Mutating a minibinder against a bacterial DUF2007 protein

The surface this binder covers lies mainly along one helix of its target, a bacterial DUF2007 domain-containing protein, and extends to a neighboring stretch of helix and loop. Nonpolar side chains line much of the patch, with charged ones around it.

Target sequence: MIELIRSNDVVLIGFARSILEAAEIPVLVADSHMSLMEGSIGVFGQRLLVPRDHAAQARRLLTDAGIAHELRQP

Starting binder, 86 residues: SEEESSEEFLRRLSEKGDEVARELAGEEIDEEQVKRLARMPLSGGMGREFLEFFRKIIEYQPEEAREGLRELFEELLRELEEAENQ

A model of the two together, with the target as the first chain:
Amino acid sequence: MIELIRSNDVVLIGFARSILEAAEIPVLVADSHMSLMEGSIGVFGQRLLVPRDHAAQARRLLTDAGIAHELRQP
Amino acid sequence: SEEESSEEFLRRLSEKGDEVARELAGEEIDEEQVKRLARMPLSGGMGREFLEFFRKIIEYQPEEAREGLRELFEELLRELEEAENQ
């Protein structure tokens, strides 16, 4: 799994997730902290992850959607 | 056909958007973050899809929050229309 986006903007992550799932790309959204079960939110982001085999397609779709500035780059 | 594939994608996007918007019903929505996000899809050609997604978020929000969010939606729609005319 490769991280495409890390952001504390839940609307951004939600929109990106909707796009990738509509294209039938497997998507994982992971918090950078443990679950809300602990009740502590010291974490400031979610991570949008896709399989390596889908990463190029996913980046293209998100770039076409206008959110390329949020994509994780080395 | 390619057109059917595009229509199928947009239909699935609408379905997934509704599911995600419902999951966000309990989240506080930061208007400044939405404004920042919206500028990219508005100029990138998926502005209408973003606004449809945002409208769904509004419908799942508490009634007391909806008025302010609807005002933001109208502002973003004006920005989309201006971008399309340029």

All structures and binding changes described here come from computation, and none has been measured.

At the start, the binder's first helix runs along the target helix, placing Phe9 and Leu13 by target Ala22, Glu23 in a salt bridge with target Arg17, and Leu24 against target Val10. Its second and third helices gather around target Val11, Leu12 and Phe15, and the loop between them reaches target Gly66 and His69. Mutations are always in the binder. Each mutant is made from, and compared with, the best design so far, called the template.

1. Predicted binding verdict, Leu37Val in the binder: steady. In the second helix, Leu37 rests against target Val11 and Leu12. The shorter valine keeps target Leu12 and trades Val11 for Asp9, so a smaller nonpolar side chain appears adequate here. A tie does not replace the template, and the starting design stays.

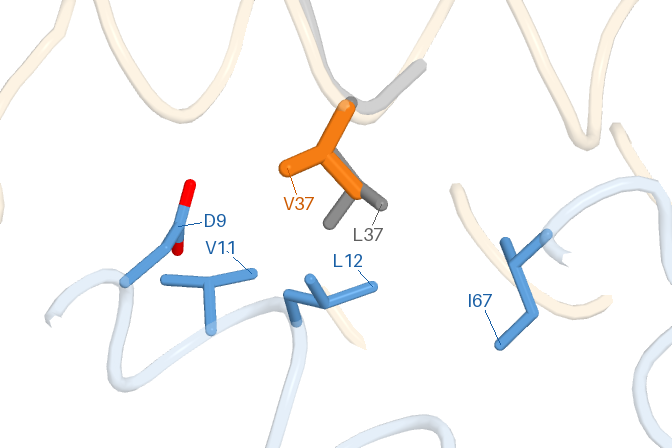
Leu37Val near target Asp9, Val11, Leu12 and Ile67, with the old side chain gray, the new one orange and target residues blue. Here and below, any dashes link polar atoms that lie close in one sampled model; only those that persist from model to model count as bonds in the text.

2. When Glu3Leu is introduced into the template, predicted binding to the target holds steady. Position 3 lies in the binder's N-terminal loop, where neither glutamate nor leucine makes lasting contact with the target. The added hydrophobic surface apparently finds no partner, and Glu3 stays.

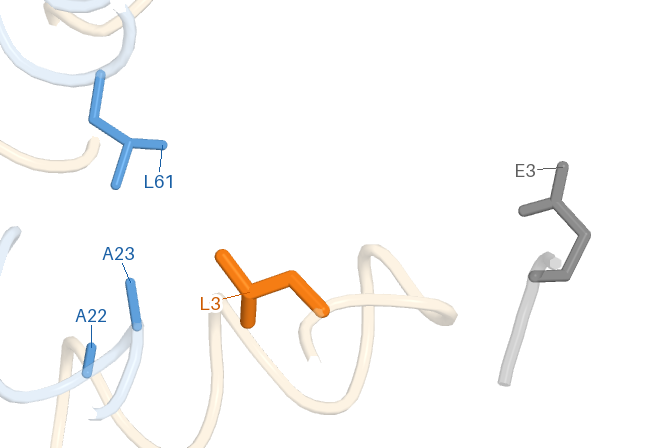
Glu3Leu, with the old binder laid onto the new pose, and target Ala22, Ala23 and Leu61.

3. Next to the template, the Leu24Ala mutant is predicted to bind the target worse. From the first helix, leucine reaches target Val10, whereas alanine's methyl group falls short. Other contacts shift, with binder Leu37 moving from target Leu12 to Asp9 and binder Phe54 meeting target Val11. Lost nonpolar packing is the likely cost, and Leu24 is retained.

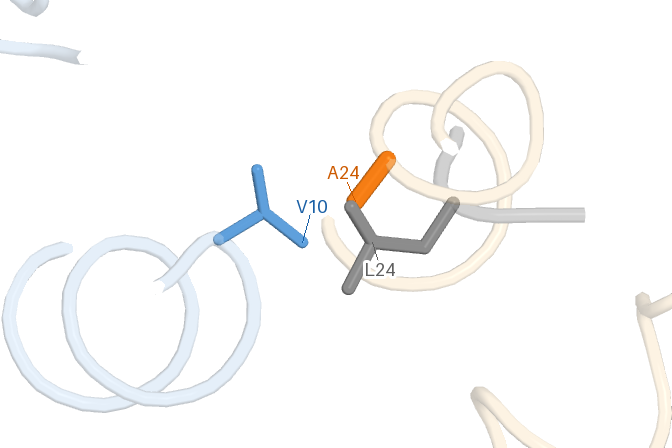
Leu24Ala beside target Val10.

4. On this prediction, Phe9Gln would make binding about the same. The ring on the first helix covers target Ala22 and Ala23, while glutamine only grazes Ala22. Binder Lys16 now also leans on that alanine, which may offset the loss. The template keeps Phe9.

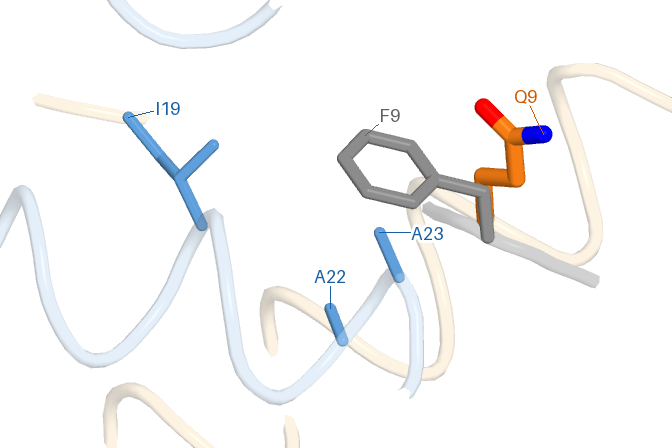
Phe9Gln with target Ile19, Ala22 and Ala23.

5. The computed verdict on Arg36Gly is steady binding. Neither residue at this second-helix position holds on to the target, so there seems to be little to lose. Binder Glu4 comes near the similarly charged target Glu24 without an evident penalty. The template is unchanged.

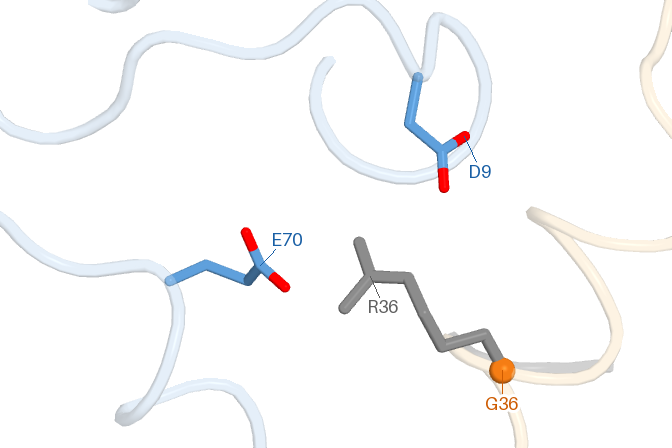
Arg36Gly with target Asp9 and Glu70.

6. When Ile57Val enters the template, modelled binding hardly moves. Trimming this third-helix side chain leaves it only brushing target Val11, and binder Leu37 also leaves that valine. New contacts may compensate, including a hydrogen bond from binder Gln33 to the backbone of target Asp9. The mutation is not carried forward.

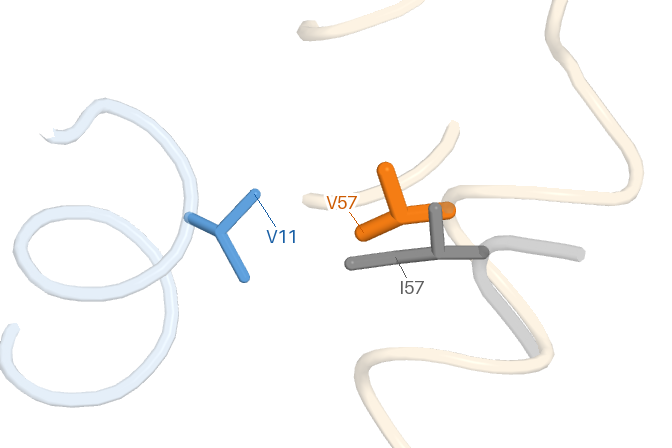
Ile57Val beside target Val11.

7. Compared with the template, the Phe50Ile mutant is expected to bind worse. Phe50, in the third helix, spans target Val11 and Phe15, but isoleucine reaches only Phe15, and binder Gln33 stops packing against target Asp9. Both side chains are hydrophobic, which suggests that the ring's reach and shape matter. Phe50 stays.

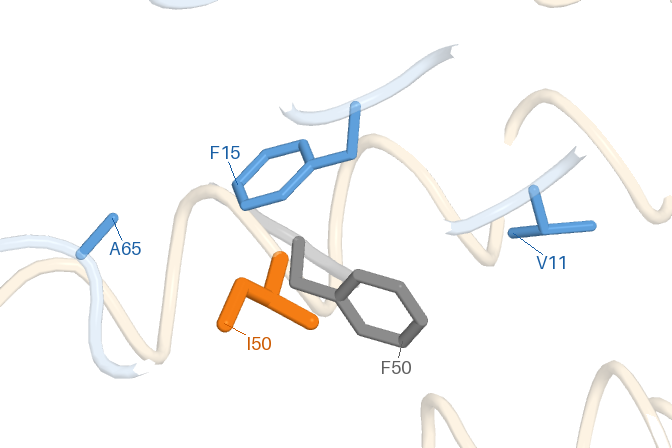
Phe50Ile with target Val11, Phe15 and Ala65.

8. By this prediction, Arg36Pro would leave binding much as it is. Proline makes no lasting target contact either, but it can distort a helix, and the surroundings do rearrange. Binder Leu24 leaves target Val10 and binder Leu37 exchanges target Val11 for Glu70, while binder Val34 and Lys16 gain target Asp9 and Ala22, respectively. Gains may balance losses, and Arg36 stays.

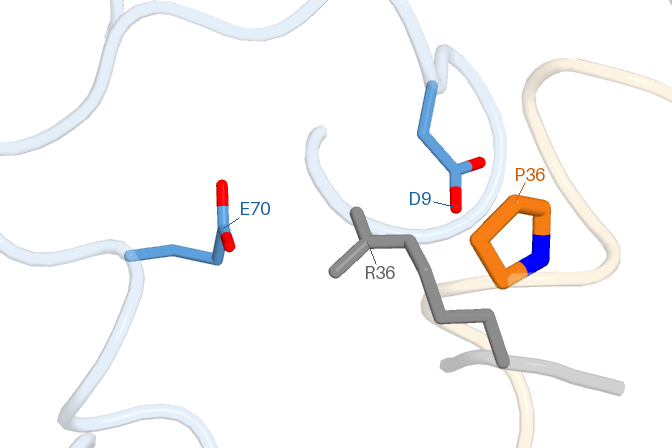
Arg36Pro with target Asp9 and Glu70.

9. Predicted binding verdict, Gly44Ala in the binder: improved. In the loop before the third helix, glycine just skims target Asp64, and alanine extends that light touch to target Ala65 and Gly66. The methyl group may fill a little space, and because alanine allows fewer backbone conformations, it may also steady the loop. This mutant becomes the template.

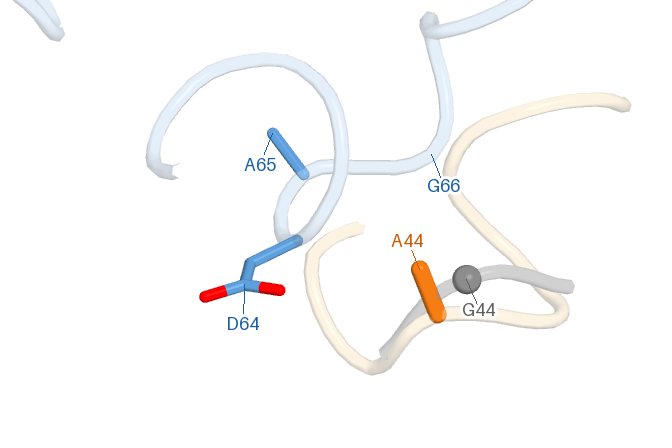
Gly44Ala with target Asp64, Ala65 and Gly66.

10. When Leu37Asn is introduced into the new template, predicted binding declines. Asparagine keeps target Leu12, leaves Val11 and forms a hydrogen bond with Asp9, while binder Gln33 loses its hydrogen bond to target Asn8 and binder Glu27 leaves target Val10. Valine at position 37 also gives up target Val11, at no cost, so the likelier problem is a polar amide in a partly nonpolar site. Leu37 stays.

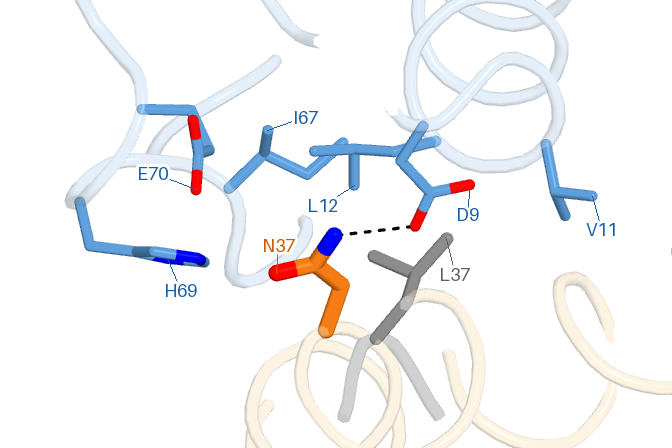
Leu37Asn among target Asp9, Val11, Leu12, Ile67, His69 and Glu70.

11. Next to the template, the Phe53Val mutant is predicted to bind far worse. Phe53, in the third helix, lies across target Val11, Gly14 and Phe15. Glycine leaves a hollow on a helix surface that a ring can fill and valine probably cannot. The mutant cannot be placed reliably on the target, so this inference rests on the old contacts. Phe53 is retained.

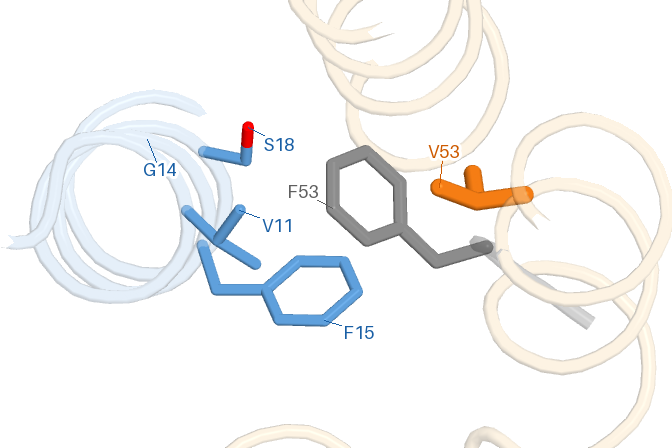
Phe53Val with target Val11, Gly14, Phe15 and Ser18.

12. On this prediction, Phe9Trp together with Glu28Met would make binding weaker. Tryptophan keeps target Ala22 and Ala23, and adds packing and a backbone hydrogen bond at target Ile19. Binder loop position 28 only brushes target Val10, before and after. These contacts do not explain the decline, and neither mutation can be singled out. Both are dropped.

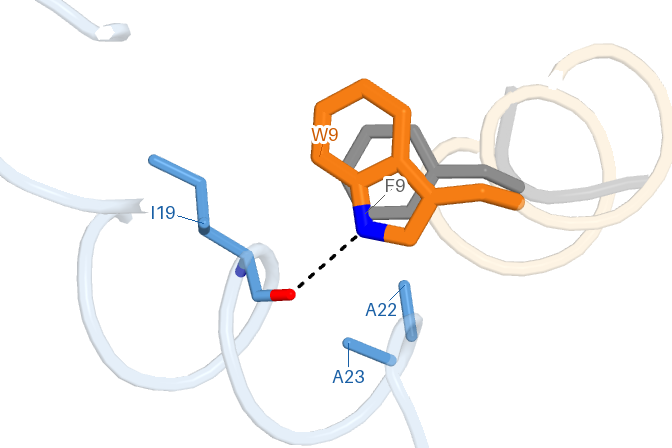
Phe9Trp with target Ile19, Ala22 and Ala23.

13. The computed verdict on Leu24Val with Met40Arg is worsened binding. Valine no longer reaches target Val10, while arginine, in the loop after the second helix, keeps target His69 and adds Gly66. Binder Glu19 also approaches the like charge of target Glu21. The shortening at position 24 recalls Leu24Ala, but the arginine could contribute too. The template stands.

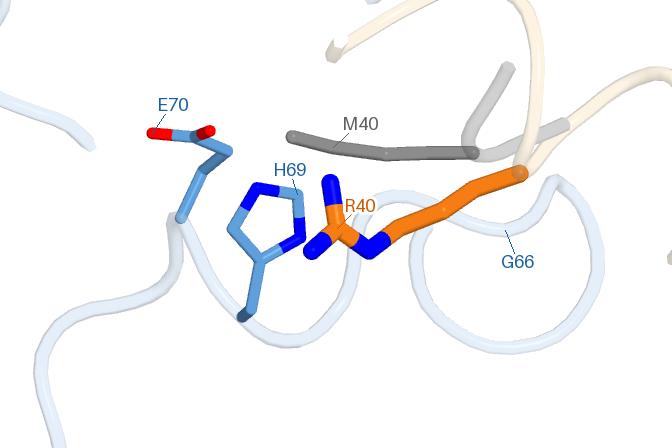
Met40Arg with target Gly66, His69 and Glu70.

14. When Ile29Tyr and Met40His are introduced together, predicted binding declines sharply. In the loop after the first helix, tyrosine keeps target Val11 and spreads onto Val10, which binder Leu24 and Glu27 both lose. Histidine retains target His69 and adds Gly66. The bulky tyrosine may displace its neighbors, although its effect is not isolated. Neither mutation is kept.

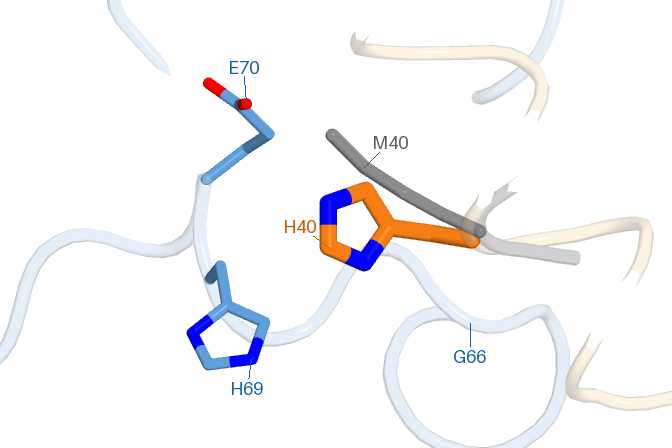
Met40His with target Gly66, His69 and Glu70.

15. Compared with the template, the Leu13Arg mutant is expected to bind worse. Leu13, on the first helix, nestles among target Ser18, Ile19 and Ala22. Arginine keeps only target Ala22, and binder Leu37 slips from target Val11. A long, charged side chain seems poorly suited to this largely nonpolar spot, and Leu13 stays.

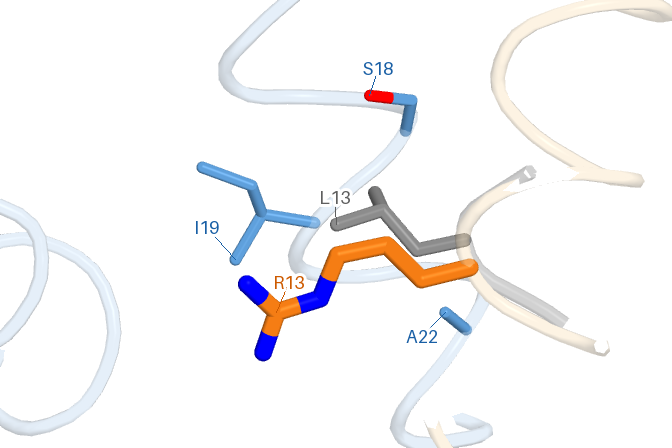
Leu13Arg with target Ser18, Ile19 and Ala22.

16. By this prediction, Met40Ser would make no real difference to binding. Methionine's contact with target His69 disappears, but serine sits against target Gly66 and forms a hydrogen bond with its backbone. One interaction apparently substitutes for the other in this loop. The template keeps Met40.

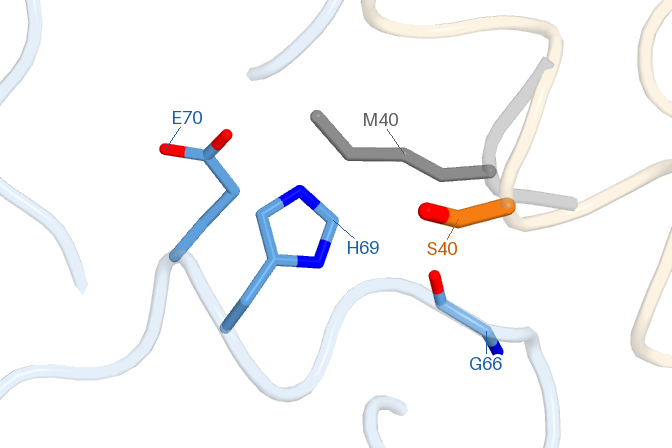
Met40Ser with target Gly66, His69 and Glu70.

17. Predicted binding verdict, Leu13Val with Met46Glu in the binder: greatly worsened. In the template, Leu13 meets target Ser18, Ile19 and Ala22, and Met46, on the third helix, meets target Ile19 and Ala65. Shortening one and charging the other plausibly spoils the packing around target Ile19. No dependable arrangement of the complex emerges, and the two effects cannot be separated. Both mutations are dropped.

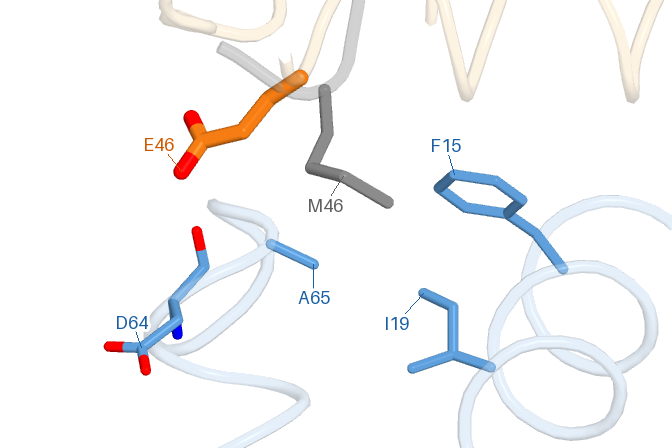
Met46Glu, with the mutant laid onto the earlier design's pose, and target Phe15, Ile19, Asp64 and Ala65.

18. When Glu7Pro and Asn85Ala are introduced into the template, predicted binding improves. Neither position, in the first and fourth helices respectively, has a lasting target contact before or after. The new contacts arise at the binder's N-terminus, where Ser1 settles on target Asp64, and Glu4 on target Asp64 and Ala65. Proline near the start of the helix may redirect this tail, but neither mutation is tested alone. Both join the template.

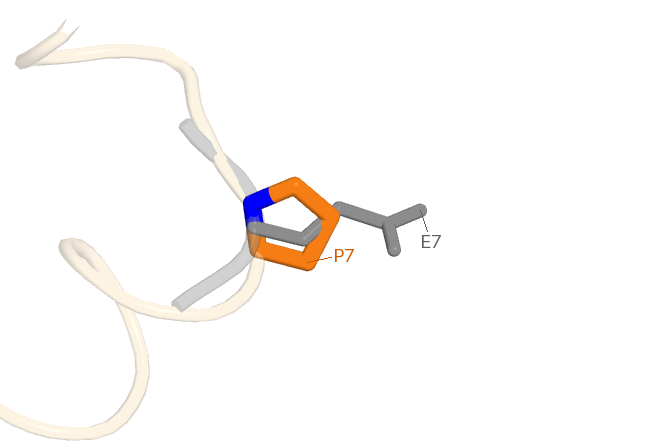
Glu7Pro, with no target residue near enough to be drawn.

19. Next to this template, the Phe9Ile mutant is predicted to bind far worse. Here the ring covers target Ile19, Ala22 and Ala23, whereas isoleucine scarcely reaches Ala22. Binder Ser1 and Glu4 also lose their new contacts, though binder Pro41 gains target Phe15. Since glutamine is tolerated in the starting design, losing the ring is not a full explanation. Isoleucine's branching near the backbone may fit poorly, or this template may depend more on Phe9, which stays.

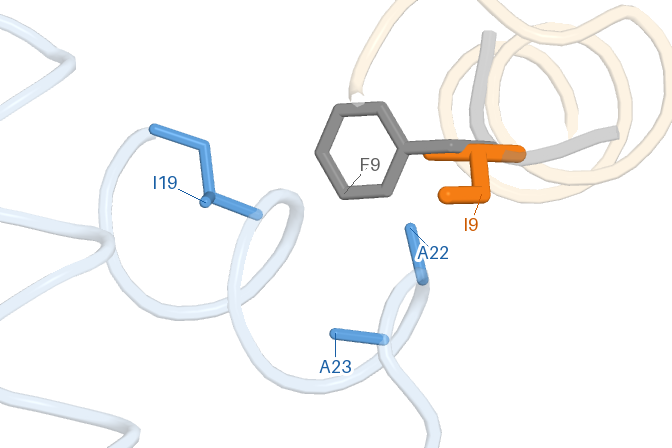
Phe9Ile with target Ile19, Ala22 and Ala23.

The best design overall is mutant 18, carrying Glu7Pro, Gly44Ala and Asn85Ala. It is predicted to bind far better than the start, and its interface is modelled with confidence.

Final binder sequence: SEEESSPEFLRRLSEKGDEVARELAGEEIDEEQVKRLARMPLSAGMGREFLEFFRKIIEYQPEEAREGLRELFEELLRELEEAEAQ

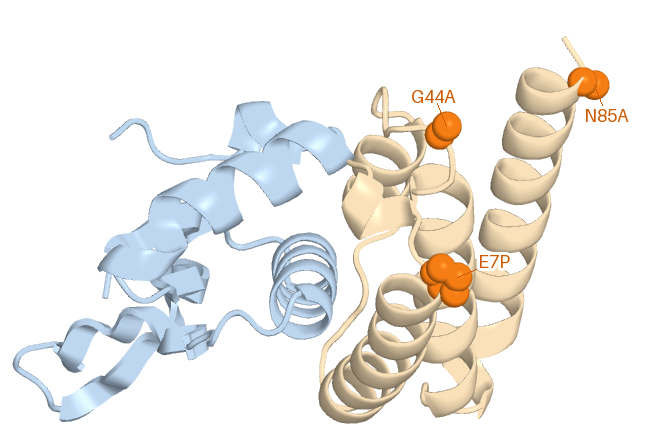
The whole final complex, with the target pale blue, the binder pale orange and the side chains that differ from the start as orange spheres.

For this target, the predictions favor well-fitted nonpolar side chains along the helix from target Val10 to Ala23. The binder does best with aromatic rings at 50 and 53, over target Val11, Gly14 and Phe15, and with leucines at 13 and 24, against target Ile19 and Val10. Phenylalanine is the safest choice at binder position 9, and position 37 accepts leucine or valine. Binder Ile29 and Met46 are worth keeping nonpolar and similar in size, although that evidence comes only from double mutants.

The predicted gains come at the margins, near target Asp64 to Gly66, with alanine at binder position 44 and with the Pro7 and Ala85 pair, which accompanies a closer N-terminal tail. Binder positions 3 and 36 tolerate the changes tried, 40 accepts serine and 57 accepts valine. The predictions disfavor shrinking binder residues 24, 50 or 53, placing isoleucine at 9, and putting arginine at 13 or asparagine at 37, even though that asparagine adds a hydrogen bond.